The target is the transcription factor Pcc1 from Oomycota.

Target sequence: MTSSTTHPFECEICLTFPEEVDAQYVLQTLEVDDELQPDKIHRTLAVKGTELHVHFEATEIRLLRAAVSSFYDMGVLAARTLLEFKE

Starting nanobody binder, numbered sequentially along the chain: QVQLQESGGGLVQAGGSLRLSCAASGGNFGYLMMAWFRQAPGKAREFAAGITSRDGSTDYEDSVKGRFTISRDNAKNTMYLQMNSLKPEDTAVYYCAAVYAIGPPPSDPEEDYAYWGKGTQVTVSS

This is the structural model for those sequences.
């Protein structure tokens, strides 16, 4: 995955789940996350097997750090929700 | 489990047109990034066209740009490939591929796709 020259700061995160449907559920839950500045930061999500791959690109390092921190907060919430409603 | 079924292949003369369909069942179609790959005789399977899950952005391999159009109908859980001005070089087995993804442009590495159809033969006679 290549970043744009307009968004030179990037981070790759890989979360692994017990089952593929868990990664799919979390992807759908995280899609509703807002408050991103799309001209300054871009997030992509993809499910590969039991893994959720997350890529961030940003124009500034401060924005990248904030987006990644927010992602981990949302990831924990999504995982707790999954465990409560699984099956 | 997402299941993909291609249809619409066949024999056509050069300059002709075909429309391929890929019906998806199981899972949530609205979150699938989808693509058509093709495998010509004696060659590796290669990306032809792709379409994103949410905003419907498309990408095309250079040799099909302007001739092929990928589209999707989320109400019918179906992706399409309209193939116009067909050439003998377009002869291949065409595969529908899908993966749950939001945001990435349509990707050309086939290892990025989790679900695959069985393929449909397109033969373009000269």
């Amino acid at each position: 995955m290549t970043s744009s020259t307009t968004h030179p700061f990037e981070c790759e995160i890989c979360l692994t789940f017990p089952e593929e449907v868990d990664a799919q559920y979390v992807l759908q839950t995280l899609e509703v996350d807002d408050e991103l500045q799309p001209d300054k930061i871009h997030r992509t999500l993809a499910v590969k097997g039991t893994e959720l791959h997350v890529h961030f690109e940003a124009t500034e390092i401060r924005l990248l750090r904030a987006a990644v921190s927010s992602f981990y907060d949302m990831g924990v919430l999504a995982a707790r929700t999954l465990l409560e409603f699984k099956e | 489990q997402v299941q993909l079924q291609e249809s619409g292949g066949g024999l056509v003369q050069a300059g002709g047109s075909l429309r391929l369909s890929c019906a998806a069942s199981g899972g949530n179609f609205g979150y699938l990034m989808m693509a058509w790959f093709r495998q010509a005789p004696g060659k590796a399977r290669e990306f032809a066209a792709g379409i994103t899950s949410r905003d419907g952005s498309t990408d095309y391999e250079d040799s099909v740009k302007g001739r092929f159009t990928i589209s999707r109908d989320n109400a019918k859980n179906t992706m399409y490939l309209q193939m116009n001005s067909l050439k003998p070089e377009d002869t291949a087995v065409y595969y529908c591929a899908a993966v749950y993804a939001i945001g990435p442009p349509p990707s050309d590495p086939e290892e990025d796709y989790a679900y695959w159809g069985k393929g449909t033969q397109v033969t373009v006679s000269s």

Every structure and outcome here is a computed prediction, and none is measured.

## Trial 1: N28L

What happens when N28L replaces a polar side chain in the binder's CDR1 with a hydrophobic one?

Result: Predicted binding is greatly reduced. Asparagine hydrogen-bonds to target Q28, which a leucine side chain cannot do. The variant cannot be placed reliably, however, so the cause is uncertain. The starting design remains the incumbent.

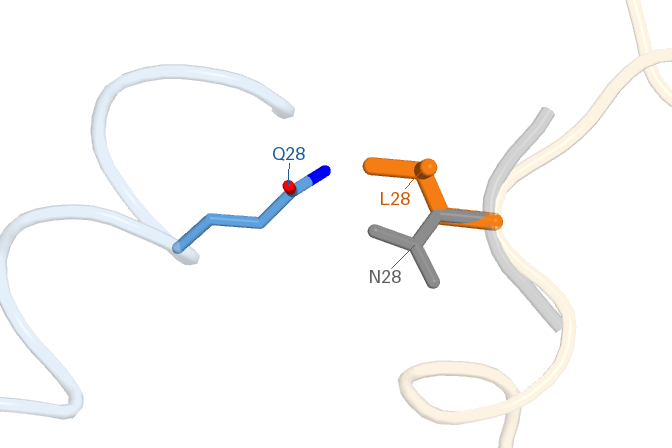
N28L overlaid on the incumbent's pose near target Q28, with the old side chain gray, the new one orange and the target blue. Here and below, any dashes link polar atoms that lie close in one sampled model; the description keeps to bonds found in a majority of the models.

## Trial 2: G103S

Is there room in CDR3 for the small side chain added by G103S?

Result: The change reduces predicted binding. Glycine grazes target H42, R43 and T44, while serine grazes only T44. Binder N28, Y31 and P104 also lose their respective contacts with target Q28, L27 and T44. Glycine's size or flexibility may help the loop settle.

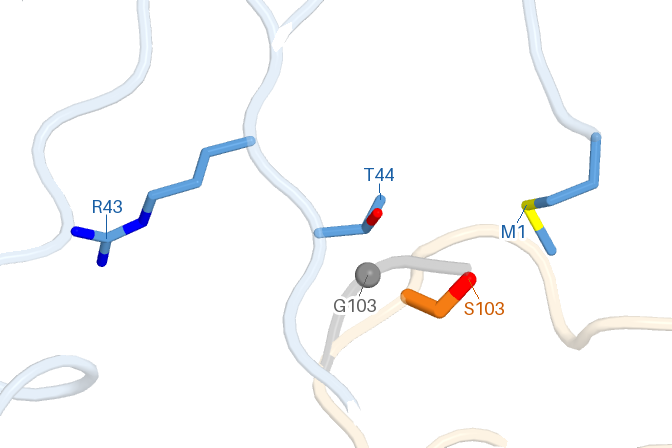
G103S beside target M1, R43 and T44.

## Trial 3: Changes in two loops

How does N28Y + Y31S + G103R + E111D, spanning CDR1 and CDR3, compare with the incumbent?

Result: Predicted binding is reduced. Binder S31 keeps the hydrogen bond to target E31 but loses tyrosine's packing against target L27, Q28 and E31. Binder Y28 now rests against target Q28 and binder R103 against target T44, while binder R54 shifts its salt bridge from target E31 to D34. The lost ring or glycine may be responsible, but neither is isolated.

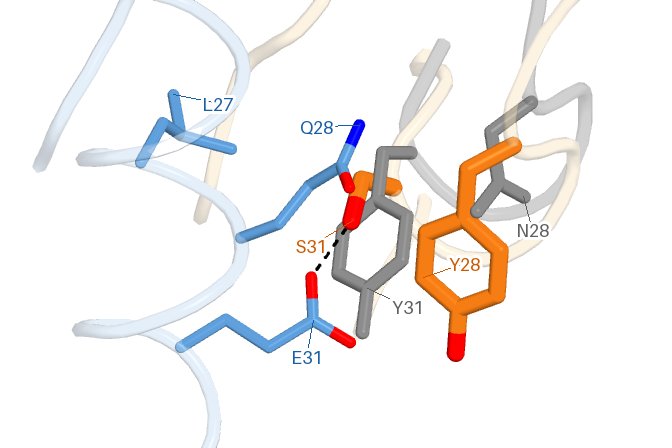
Y31S and N28Y with target L27, Q28 and E31.

## Trial 4: Along CDR3

What does Y100L + G103W + A114G + Y115F do, with every change in CDR3?

Result: It sharply reduces predicted binding. In the incumbent, Y100 lies against target Q24 and V47, and Y115 hydrogen-bonds to target E20 and Q24. Phenylalanine lacks tyrosine's hydroxyl, and tryptophan may crowd position 103, but without a dependable pose these are only possibilities.

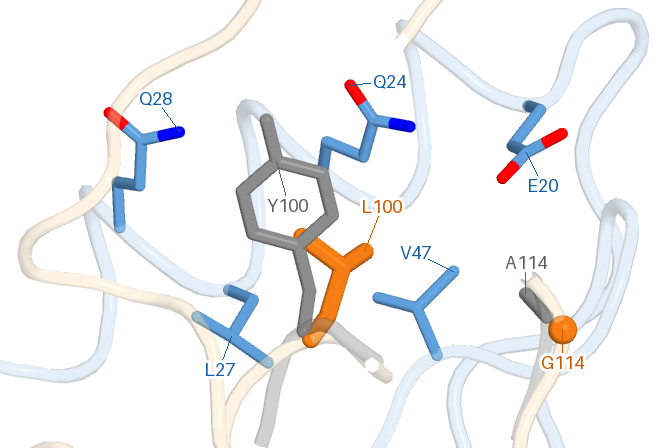
Y100L and A114G overlaid on the incumbent's pose, with target E20, Q24, L27, Q28 and V47.

## Trial 5: I102R

Binder I102 sits near the acidic target E31, so what follows from adding a positive charge with I102R?

Result: Predicted binding is reduced. Isoleucine packs against target L27, E31 and L45, and its backbone hydrogen-bonds to that of L45. The variant's placement is uncertain, but a charged group probably suits the two leucines poorly.

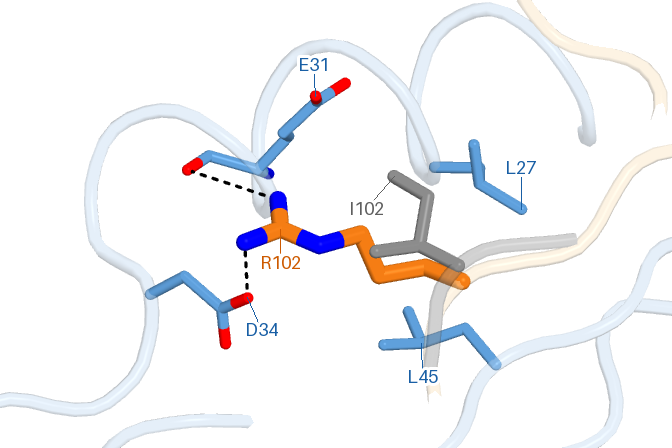
I102R among target L27, E31, D34 and L45.

## Trial 6: Polar side chains

How do the polar replacements N28Q + Y31T + A101Q + E111D fare in CDR1 and CDR3?

Result: Predicted binding is much reduced, and no trustworthy pose emerges. The binder gives up the Y31 ring that covers the target helix, and a longer side chain replaces A101, which fits against target A46. Either could plausibly hurt.

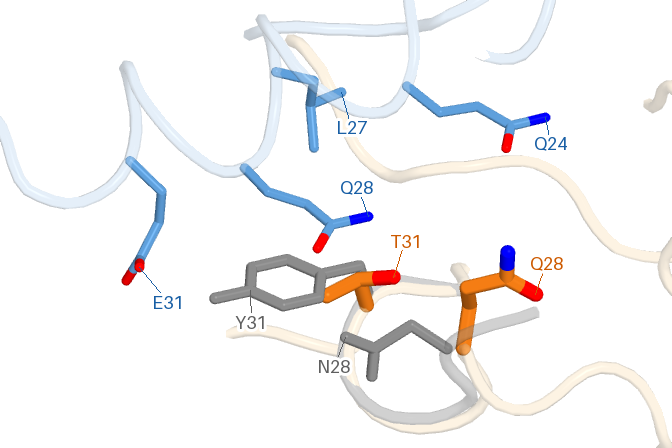
Y31T and N28Q overlaid on the incumbent's pose, with target Q24, L27, Q28 and E31.

## Trial 7: Facing the helix

What if N28P + Y31S + Y100F + I102L alters four binder residues that touch the target helix?

Result: The combination greatly reduces predicted binding. The CDR3 changes are conservative, whereas proline constrains the CDR1 backbone and serine removes a packing ring. With no reliable model of the complex, the contacts cannot assign blame.

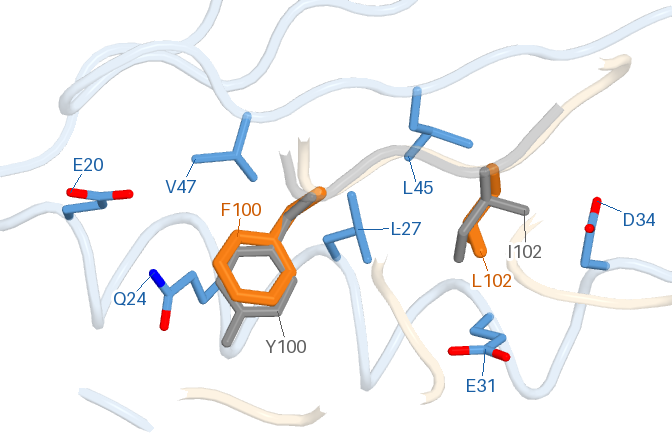
I102L and Y100F with target E20, Q24, L27, E31, D34, L45 and V47.

## Trial 8: A114V

Binder A114 in CDR3 makes no lasting contact with the target. Does enlarging it with A114V matter?

Result: Predicted binding is improved. Valine reaches target K48, probably meeting the hydrocarbon stretch of the lysine. The hydrogen bond from binder N28 to target Q28 disappears, so it seems dispensable here. A114V joins the incumbent.

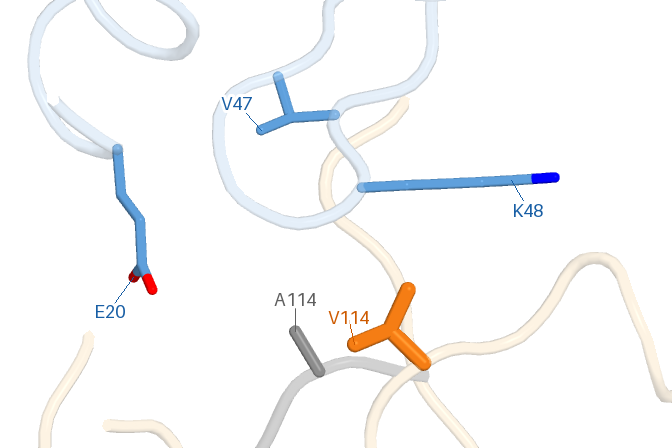
A114V near target E20, V47 and K48.

## Trial 9: P105R

What does P105R do at another CDR3 position with no stable partner?

Result: It improves predicted binding. Arginine forms a salt bridge with E57 on a target strand, and binder P104 gains packing against target H42. Charge pairing may explain the gain, as may freeing the backbone from proline. P105R is carried forward alongside A114V.

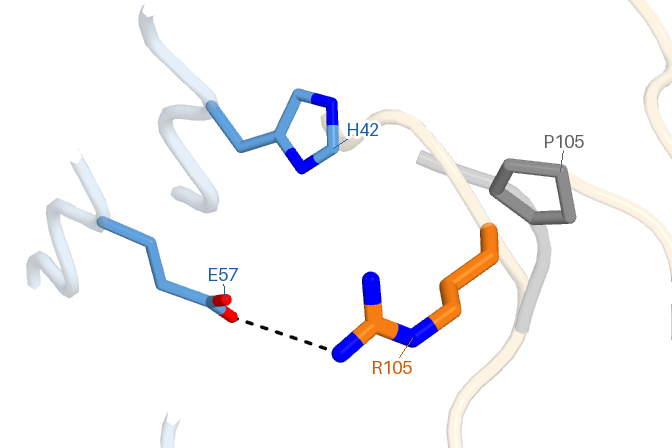
P105R with target H42 and E57.

## Trial 10: E111D

Does shortening an acidic CDR3 side chain with E111D make a difference?

Result: Predicted binding is essentially unchanged. Both residues carry the same charge and only brush target K48, so little seems to be at stake. The incumbent keeps E111.

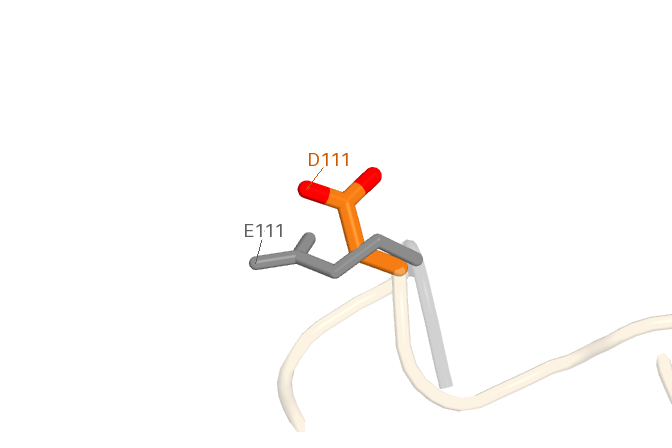
E111D, with no target residue close enough to draw.

## Trial 11: A more hydrophobic CDR3

How does the binder respond when Y100F + I102L + G103L + D112F makes CDR3 more hydrophobic?

Result: Predicted binding is strongly reduced. Binder positions 100 and 102 keep their packing and backbone bonds, and L103 leans on target T44. The incumbent's salt bridge from D112 to target K48 gives way to phenylalanine packing. Losing that charge pair or the glycine may outweigh the additions, which include a salt bridge from binder R54 to target D34.

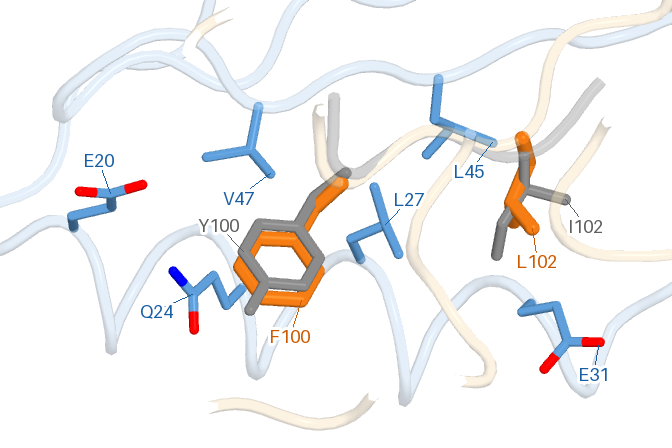
Y100F and I102L with target E20, Q24, L27, E31, L45 and V47.

## Trial 12: I102L

What does I102L do on its own?

Result: It leaves predicted binding about the same. Leucine preserves the packing against target L27 and E31 and the backbone bond to target L45, and adds packing there, although binder R105 loses its salt bridge to target E57. This change alone is therefore unlikely to explain the previous trial. The incumbent retains I102.

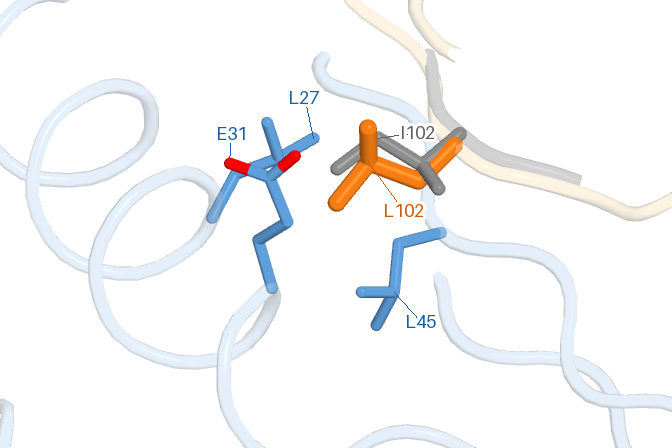
I102L against target L27, E31 and L45.

## Trial 13: Rearranged charges

What comes of altering charge in all three CDRs with G30R + M33L + D55R + V114D?

Result: A large reduction in predicted binding follows. Binder positions 30 and 33 still have no steady partner, and R55 gains a salt bridge to target D34. Binder D114 only skims target V47 and K48, giving up valine's packing, and binder Y31 loses its hydrogen bond to target E31. Given trial 8, the missing valine is a reasonable suspect.

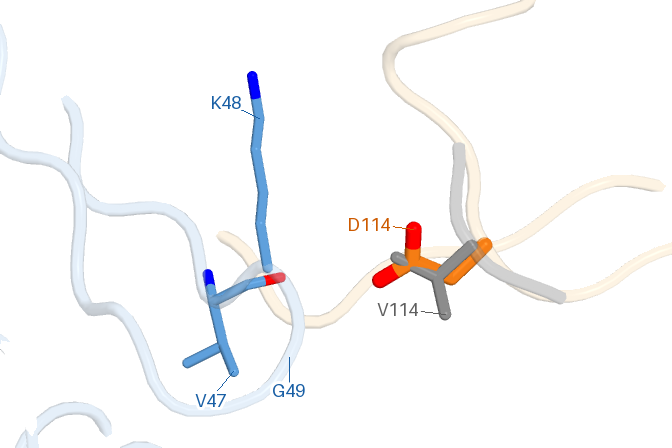
V114D near target V47, K48 and G49.

## Trial 14: Resized side chains

What if M33A + T52S + P104L + D112E trims side chains in CDR1 and CDR2 and enlarges two in CDR3?

Result: Predicted binding is improved. Binder L104 packs against target T44, where proline leaned on target H42, and binder E112 keeps the salt bridge to target K48. The backbone of binder G103 gains hydrogen bonds to target H42 and T44, and binder I102 regains packing against target L45. Positions 33 and 52 make no lasting contact, which suggests a better-seated CDR3, though no change is isolated. All four enter the incumbent.

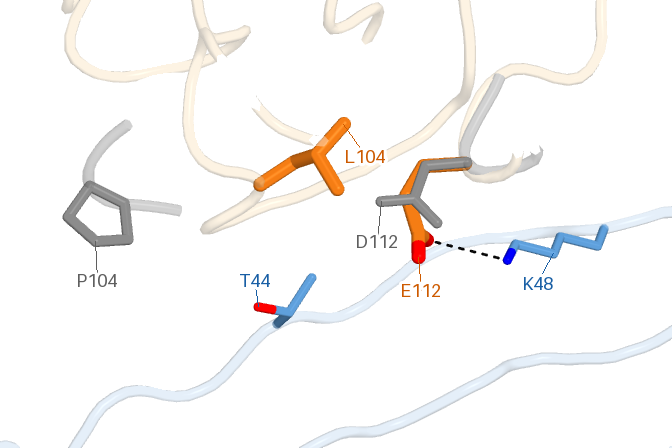
P104L and D112E with target T44 and K48, the old binder overlaid on the new pose.

## Trial 15: Smaller contact residues

How does Y31N + R54S + A101G + E112N fare, shrinking contact residues in all three CDRs?

Result: Predicted binding is markedly reduced. Binder N31 still touches target L27 and hydrogen-bonds to target E31, but covers less of the helix. Binder S54 loses the salt bridge to target E31, G101 loosens its contact with target A46, and N112 offers target K48 only a neutral hydrogen bond. These losses probably add up.

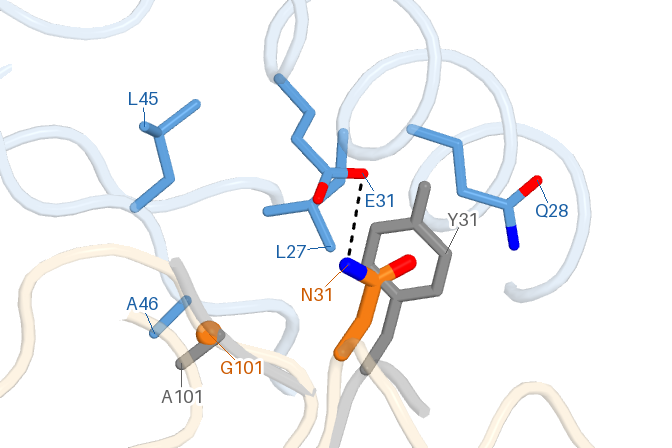
Y31N and A101G with target L27, Q28, E31, L45 and A46.

## Trial 16: Y100R

What happens when Y100R trades an aromatic ring in CDR3 for a long, charged side chain?

Result: Predicted binding is roughly unchanged. Like tyrosine, arginine lies against target Q24 and V47 and keeps the backbone hydrogen bond to V47. Its hydrocarbon stem apparently stands in for the ring. The incumbent keeps Y100.

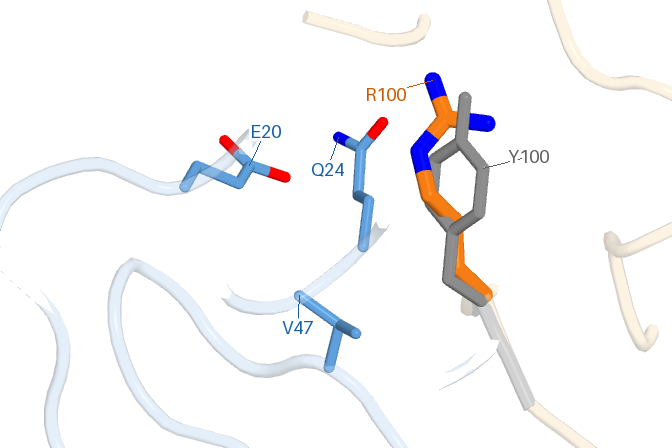
Y100R with target E20, Q24 and V47.

## What the predictions favor

The best design carries M33A + T52S + P104L + P105R + D112E + A114V. Its predicted binding is greatly improved over the start, and its interface is modelled with confidence.

Final sequence: QVQLQESGGGLVQAGGSLRLSCAASGGNFGYLAMAWFRQAPGKAREFAAGISSRDGSTDYEDSVKGRFTISRDNAKNTMYLQMNSLKPEDTAVYYCAAVYAIGLRPSDPEEEYVYWGKGTQVTVSS

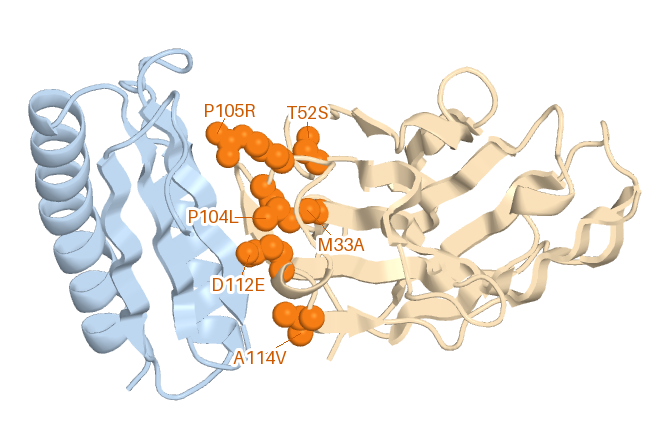
The whole final complex, with the target pale blue, the binder pale orange and side chains that differ from the start as orange spheres.

The predictions favor a CDR3 that pairs with a target strand, with the backbones of binder positions 100 and 102 bonded to target V47 and L45. Position 100 accepts tyrosine or arginine, while 102 suits an aliphatic residue, isoleucine or leucine. The best design keeps a compact alanine at 101 and glycine at 103.

Around this core, the models favor hydrophobic packing from binder V114 onto target K48, and possibly from L104 onto target T44. Binder Y31 covers the target helix, and Y115 hydrogen-bonds to target E20. Binder R54, R105 and E112 supply opposite charges to target E31, E57 and K48, respectively.

Single changes argue against leucine at binder position 28, arginine at 102 and serine at 103. With less certainty, combined changes argue against bulk at 103, shrinking Y31, aspartate at 114, and removing the charge at 54 or 112.